Mutational analysis of a minibinder against a DUF2971 domain-containing protein

The target is a DUF2971 domain-containing protein from Alphaproteobacteria.

Target sequence: MKLIFKYFLEERLDDVFLRDGHVGIKCSLPQEYNDPYELFLGVDFDQGSELLATYSEVVQEIPSQLTSCFSKSPVVAPMWAHYANDHRGFVIGFDVAQFQEAFPELLVREISYLQRPSESLVGFTEMAAHRRKPRDAMRLRDAVRYHSYFSKYKEWSYEQEVRAVNFEDYVEDVHGHKIIYVPKQCVAVVVAGAKSTERPFRKELSG

Starting binder sequence: MRAELEHEGEFLEVEVVVREDNDERIIYSLRDDDGNLVLFIPIFKRFGLSLEDVLSFFGITIRFLDHH

Co-folded model of the target and the binder:
């Protein structure tokens, strides 16, 4: 069995459990990320200006899509007696198979962590720019999109990120935020720290 | 039930309390020697996870102390 985890700050408790029997997860567009270069991981700035311009054109044509980020291994753990006061939040572990069954059109993938820009992204970009057959060109542009959404530089590998993309048909607008409501059937475990109250989790996740 | 948690070479003795145990889920509270809640862990049984499995996702090893 494979789990993906999402960490929530304590103040998100009311928002996360707003809908009975569900977990509300915020989805974001790439421009809301803290790393402005996240979609440009396939660029090797040593490769000359023509290739860089071609890659930039293909990346700019990739539709902005709603994403949410999970982890294979939670990066925050409520710690022992002397750390418990500083960890205010909770982690929810979702079963990947149940999550994908509930949302079959989501692309859910582990992040590939790169030491340097991917030469395969550069190669796909060149081939896509020169292909005459629409199916071949589309396949190559999809490969560029896939690698761009599911790659990061290796210094981020401590996150062990699993990214989900393509939420547009599943989200609801809630006070200006794009929220997907995940059924409780997808929830395998909750881990809450010392400062968290146990009462909401007993109520909100009851069968 | 008494247990010892280990994380990155640090140890904490806890009391493991089962708060709920039904057909759907089991809920653990782990408390320190002063009675402070350290962790609160609902586990849904259909996925076959043990407390040990869940703690291992956080890099925490649990050893139940000899009490039998």
């Amino acid at each position: 069995m494979k789990l993906i985890f999402k960490y929530f700050l304590e103040e998100r408790l009311d928002d996360v459990f707003l809908r009975d029997g569900h977990v509300g997860i915020k989805c974001s567009l790439p421009q809301e990320y803290n790393d402005p270069y996240e979609l440009f991981l396939g660029v090797d700035f040593d490769q000359g200006s023509e290739l860089l311009a071609t890659y930039s054109e293909v990346v700019q044509e990739i539709p902005s899509q709603l994403t949410s980020c999970f982890s294979k291994s939670p990066v925050v753990a409520p710690m022992w007696a002397h750390y418990a006061n500083d960890h205010r939040g909770f982690v929810i572990g979702f079963d990947v198979a149940q999550f994908q069954e509930a949302f079959p059109e989501l692309l859910v993938r582990e992040i590939s962590y790169l030491q340097r820009p991917s030469e395969s992204l550069v190669g796909f970009t060149e081939m896509a720019a020169h292909r005459r057959k629409p199916r071949d060109a589309m396949r190559l542009r999809d490969a560029v999109r896939y690698h761009s959404y599911f790659s990061k530089y290796k210094e981020w590998s401590y996150e062990q990120e699993v990214r989900a993309v393509n939420f547009e048909d599943y989200v609801e607008d809630v006070h200006g935020h794009k929220i997907i409501y995940v059924p409780k059937q997808c929830v395998a475990v909750v881990v809450a720290g010392a400062k968290s109250t146990e009462r909401p989790f007993r109520k909100e996740l009851s069968g | 039930m008494r247990a010892e948690l280990e994380h990155e070479g640090e140890f904490l003795e806890v009391e493991v309390v089962v708060r709920e145990d039904n057909d759907e889920r089991i809920i653990y509270s782990l408390r320190d020697d002063d009675g402070n809640l350290v962790l609160f862990i609902p586990i849904f049984k259909r996925f076959g996870l043990s407390l040990e499995d869940v703690l291992s996702f956080f890099g925490i090893t649990i050893r139940f102390l000899d009490h039998h």

Every structure and effect on binding described here comes from prediction, and is at best a reasonable guess with no measurement behind it.

The first step changes the binder's R to M at position 25, in the third strand, where arginine hydrogen-bonds to the backbone of target R202 and L205. The mutation is predicted to strengthen binding and sets the baseline. Methionine rests against L205, while binder E24 gains a salt bridge to target K184 and binder F47 reaches target V187. These additions may outweigh the lost hydrogen bonds.

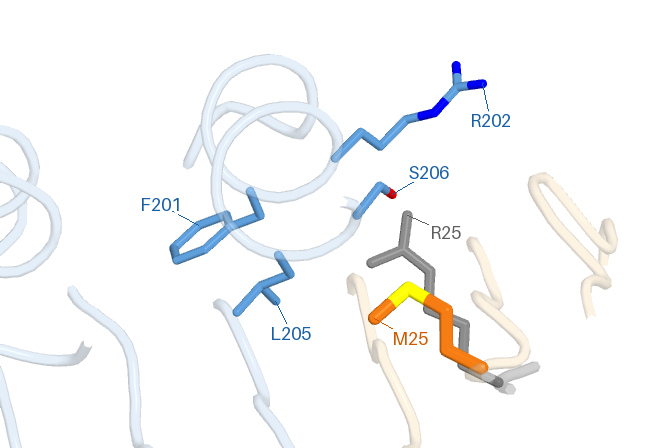
R to M at position 25 near target R202 and L205, with the old side chain gray, the new one orange and target residues blue. Throughout, dashed lines are the polar contacts of just the one model drawn; the text counts only contacts that most of the models share.

Step 2 combines H to Q at position 7, L to F at position 39 and F to Y at position 40. H7 has no stable contact, and L39 grazes target V191 and A192. F40, also in the fourth strand, pairs its backbone with target A192 and lies against E198 and F201. Computed binding goes up, and all three mutations are kept. Q7 meets target P78, M79 and W80, F39 covers M79 and V191, and Y40 adds a hydrogen bond to the backbone of E198. Broader burial and the added hydroxyl are both plausible causes, but cannot be separated.

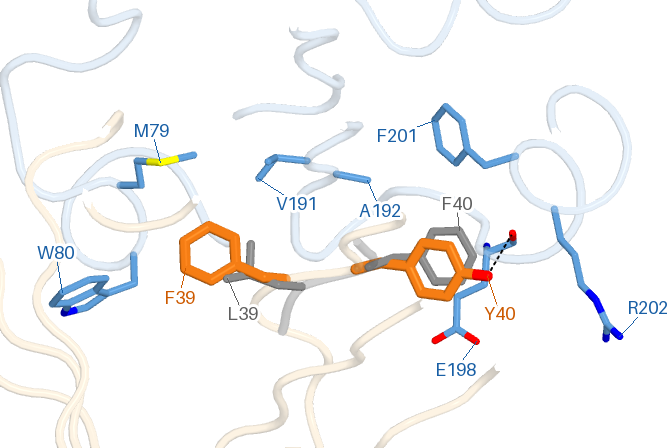
F to Y at position 40 and L to F at position 39, with target M79, V191, E198 and F201.

Step 3 introduces M to R at position 25, F to L at position 39 and F to M at position 57. M25 touches target L205 and F39 touches M79 and V191, while F57, in the binder's helix, contacts target L3, F5 and S73. The variant comes out behind in the prediction and is dropped. R25 regains backbone hydrogen bonds, L39 makes only glancing contact, and M57 meets target L3, F5 and P74 without bonding to S73. Losing aromatic surface may be the cost.

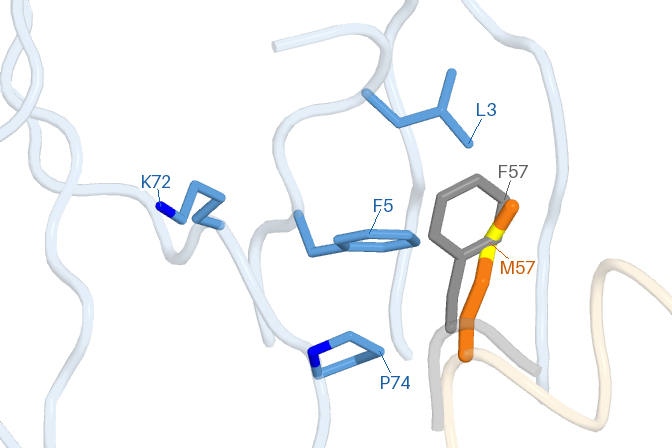
F to M at position 57, with target L3, F5 and P74.

Step 4 makes E to P at position 24, R to P at position 31 and F to S at position 39. Binder E24 and R31 form salt bridges with target K184 and E198, respectively, and F39 covers M79 and V191. The set is predicted to weaken binding greatly and is discarded. The binder docks differently, with neither proline engaged and S39 beside target V43 and L52. Both salt bridges are gone, and proline, lacking an amide hydrogen, may also disrupt the third strand.

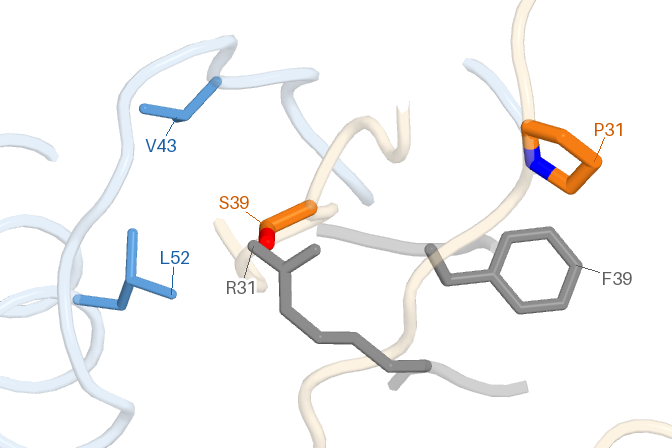
F to S at position 39 and R to P at position 31, with the old binder overlaid on the new pose near target V43 and L52.

Step 5 alters the second strand with E to D at position 10, F to W at position 11 and L to I at position 12. All three original residues touch target W80, F11 only faintly. The combination is predicted to be neutral, so the baseline stands. D10 and W11 find no lasting partner and I12 shifts to target Y83, suggesting that the W80 contacts contribute little.

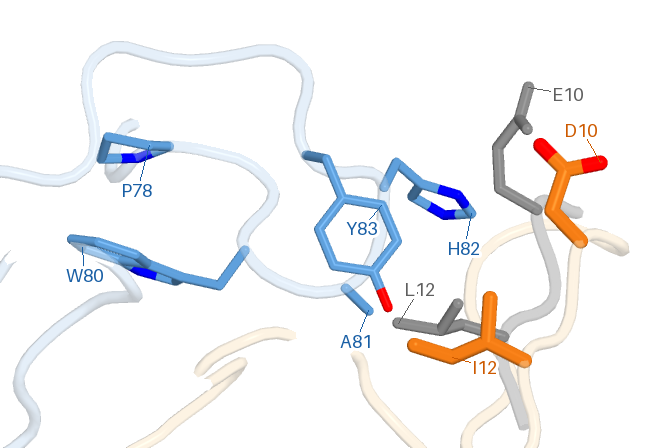
L to I at position 12 and E to D at position 10, with target W80 and Y83.

Step 6 brings L to F at position 5, E to I at position 6 and F to L at position 47. In the first strand, L5 contacts target W80 and E6 brushes it, while the loop residue F47 sits against target D95, Q98, V187 and A188. Computed binding goes down sharply, and the mutations are rejected. No reliable placement of the binder emerges, so there are no new contacts to interpret. Leucine may fill the F47 site poorly, or the other two mutations may disturb the binder's fold.

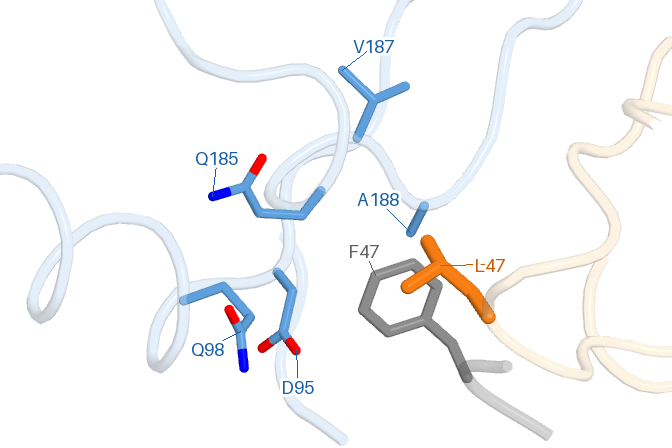
F to L at position 47, with target D95, Q98, V187 and A188.

Step 7 pairs M to R at position 25 with P to I at position 42. M25 contacts target L205, and P42, in the fourth strand, touches L205 and V190 and bonds to the V190 backbone. The pair is expected to help and becomes the baseline. R25 hydrogen-bonds to the backbone of target R202 and E204 and touches S206. I42 preserves the V190 pairing and reaches target F201. Since arginine was the less favored residue in step 1, isoleucine is the likelier cause, although it is never tested alone. Its branched, nonpolar side chain suits both a strand and this hydrophobic patch.

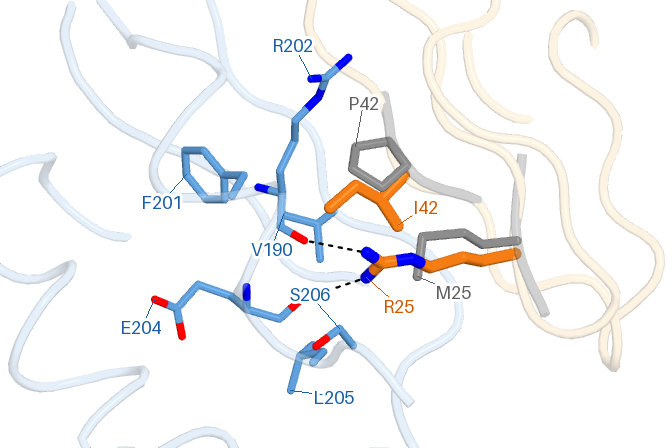
P to I at position 42 and M to R at position 25, with target V190, F201, R202 and E204.

Step 8 changes E to V at position 10, which has no persistent target contact in this baseline. Computed binding is essentially unchanged, and the mutation is not retained. Valine makes no contact either, which probably explains the indifference.

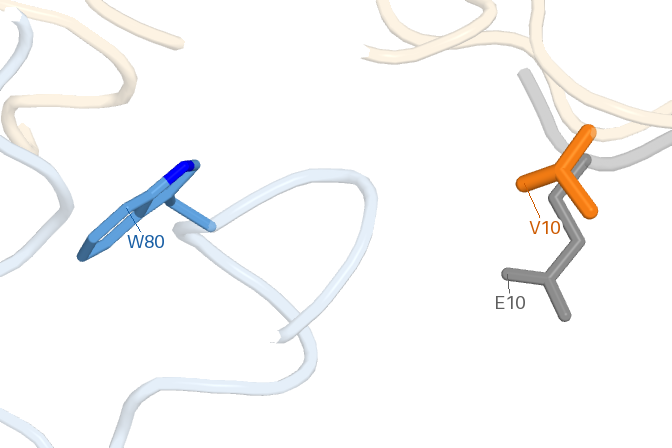
E to V at position 10, with target W80.

Step 9 tests F to L at position 39, where the ring now contacts only target V191. The variant comes out level in the prediction, and F39 stays. Leucine skims V191 and A192, while binder I60 picks up target W80. The ring thus seems dispensable here, which makes the loss of F57 the stronger suspect in step 3.

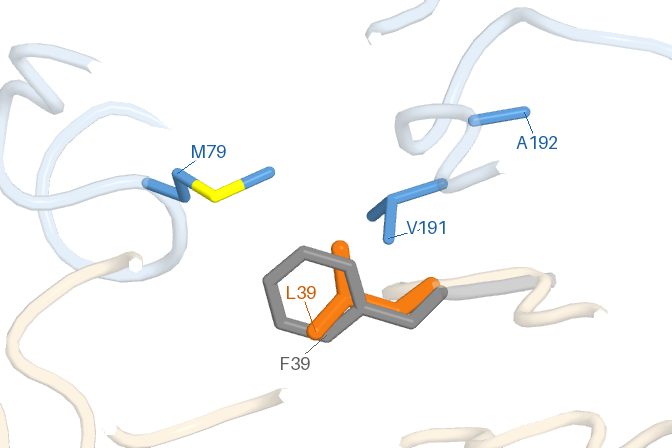
F to L at position 39, with target M79, V191 and A192.

Step 10 joins E to K at position 10 with F to A at position 39. E10 is unengaged, and F39 lies against target V191. The pair is predicted to be neutral and is set aside. K10 finds no partner, and A39 only grazes target A192. As even alanine is tolerated at position 39, the prolines look the more probable culprits in step 4.

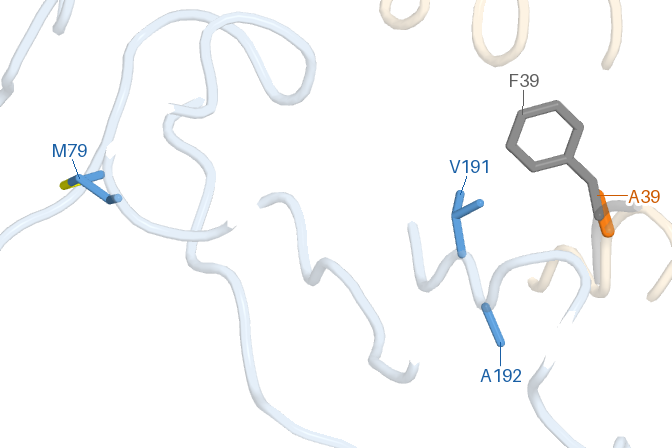
F to A at position 39, with target M79, V191 and A192.

Step 11 makes Q to I at position 7 and N to Y at loop position 36, neither of which has a stable contact in the baseline. The mutations are expected neither to help nor to hurt, and are not kept. I7 brushes target Y83 and Y36 stays free, so the added hydrophobic surface apparently goes unused.

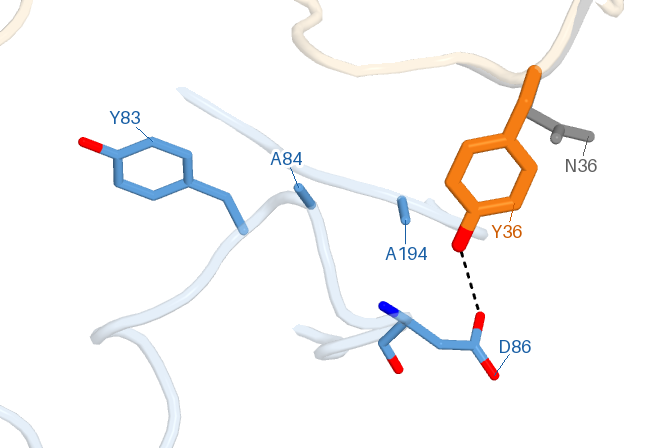
N to Y at position 36, with target Y83, A84, D86 and A194.

Step 12 changes the fourth strand with V to T at position 38 and F to L at position 44. V38 lightly touches target A192, G193 and A194, while F44 contacts V187, A188 and L205 and pairs with the A188 backbone. The pair is predicted to be deleterious and is dropped. T38 disengages, and L44 keeps the pairing but falls short of L205. Binder E24 also loses its salt bridge, and R25 its contact with target S206. Leucine is probably too small to span the site, though threonine may share the blame.

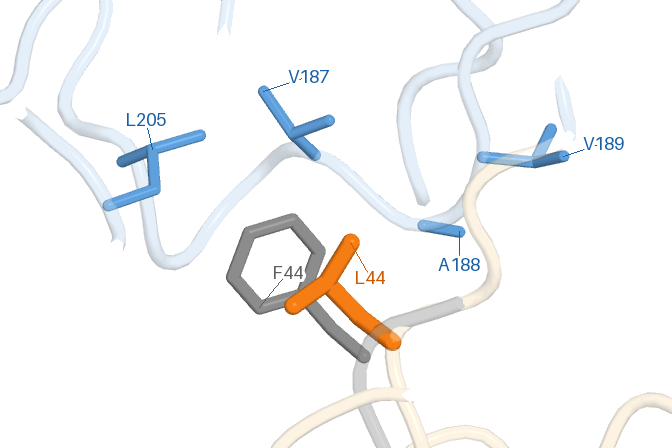
F to L at position 44, with target V187, A188 and L205.

Step 13 substitutes R to P at position 46, a loop site that hydrogen-bonds to the backbone of target Q185. Computed binding holds steady, and the baseline is retained. Proline makes no lasting contact, so that bond appears to be worth little.

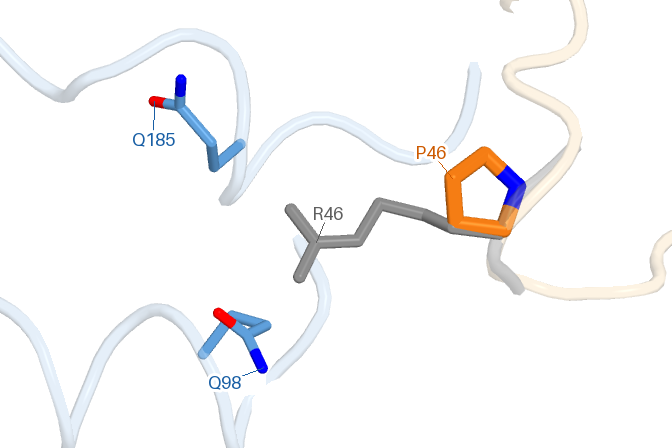
R to P at position 46, with target Q98 and Q185.

Step 14 combines L to P at position 12 with D to N at position 32, both lacking stable target contacts in the baseline. The variant comes out even in the prediction and is not adopted. Both replacements remain unengaged, which may explain why a proline is tolerated in this strand.

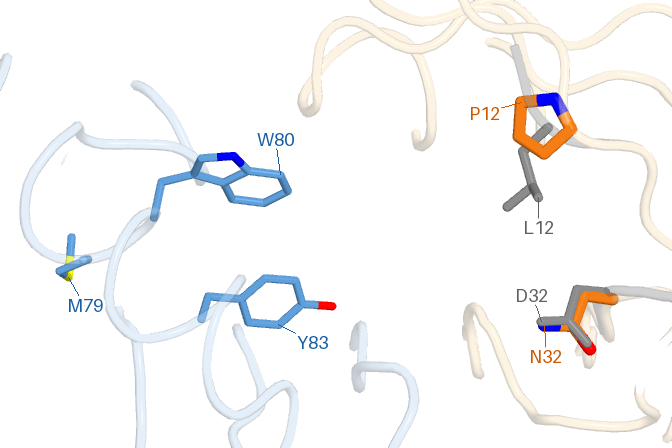
L to P at position 12 and D to N at position 32, with target M79, W80 and Y83.

Step 15 changes L to M at position 37, in a loop that skims target G193, A194 and S196. The mutation is predicted to be neutral and is not carried forward. Methionine extends to target E198 while binder F58 loses target V75, changes that may be minor or may cancel.

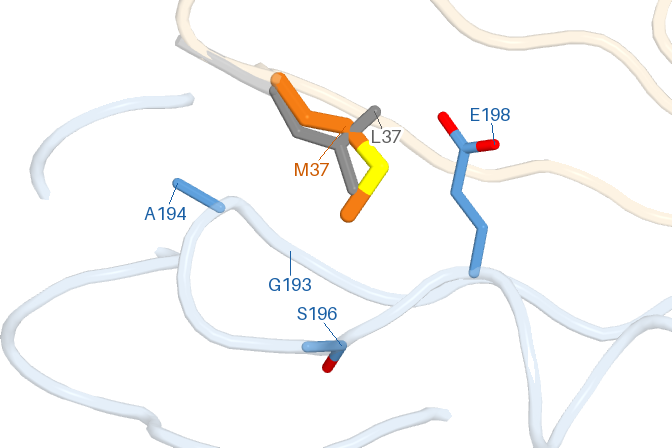
L to M at position 37, with target G193, A194, S196 and E198.

Step 16 makes E to Q at position 24, L to M at position 37 and F to M at position 58. E24 bridges to target K184 and bonds to the G207 backbone, L37 skims the loop around G193, and the helical F58 contacts target P74, V75 and V191. Computed binding hardly moves, and the baseline remains. Q24 keeps the G207 bond without the salt bridge, M37 reaches E198, and M58 retains P74 and V191. Neither the salt bridge nor the ring seems essential.

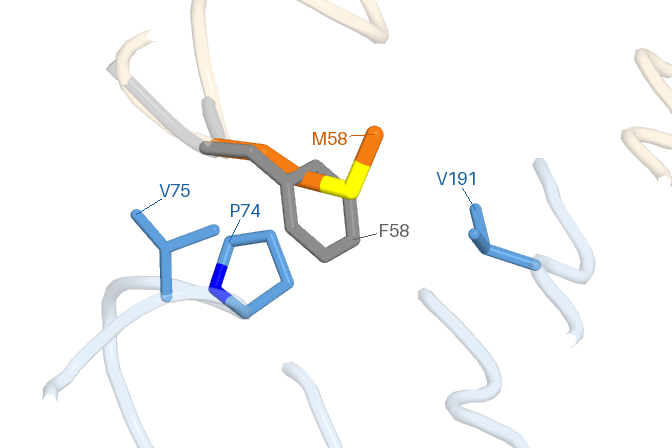
F to M at position 58, with target P74, V75 and V191.

The best design overall is that of step 7, which is predicted to bind far more strongly than the start, with a confidently modelled interface. It differs from the start by Q7, F39, Y40 and I42.

Final binder sequence: MRAELEQEGEFLEVEVVVREDNDERIIYSLRDDDGNLVFYIIIFKRFGLSLEDVLSFFGITIRFLDHH

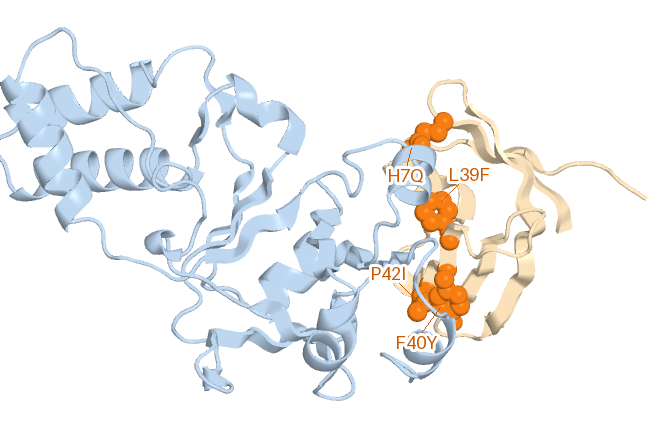
The final complex, with the target pale blue, the binder pale orange and side chains that differ from the start as orange spheres.

The predictions favor a binder strand that pairs, through positions 40, 42 and 44, with the backbone of target A192, V190 and A188. These positions do best with large, mostly nonpolar side chains: tyrosine at 40 against target E198 and F201, isoleucine at 42 against V190 and F201, and phenylalanine at 44 spanning V187 to L205. Around this strand, they favor keeping binder F47 beside target D95, Q98 and A188, binder F57 against target L3 and F5, and a hydrophobic residue at 58 near target P74 and V191. Binder R19 and R31 complement the charge of target E198.

Shrinking the rings at positions 44, 47 and 57 and placing proline at 24 or 31 are best avoided, although the evidence for each comes only from combined mutations. Binder positions 7, 10, 12, 32, 36, 37, 39 and 46 tolerate substitution with little computed effect, and extra hydrophobic bulk outside the central patch brings no predicted gain.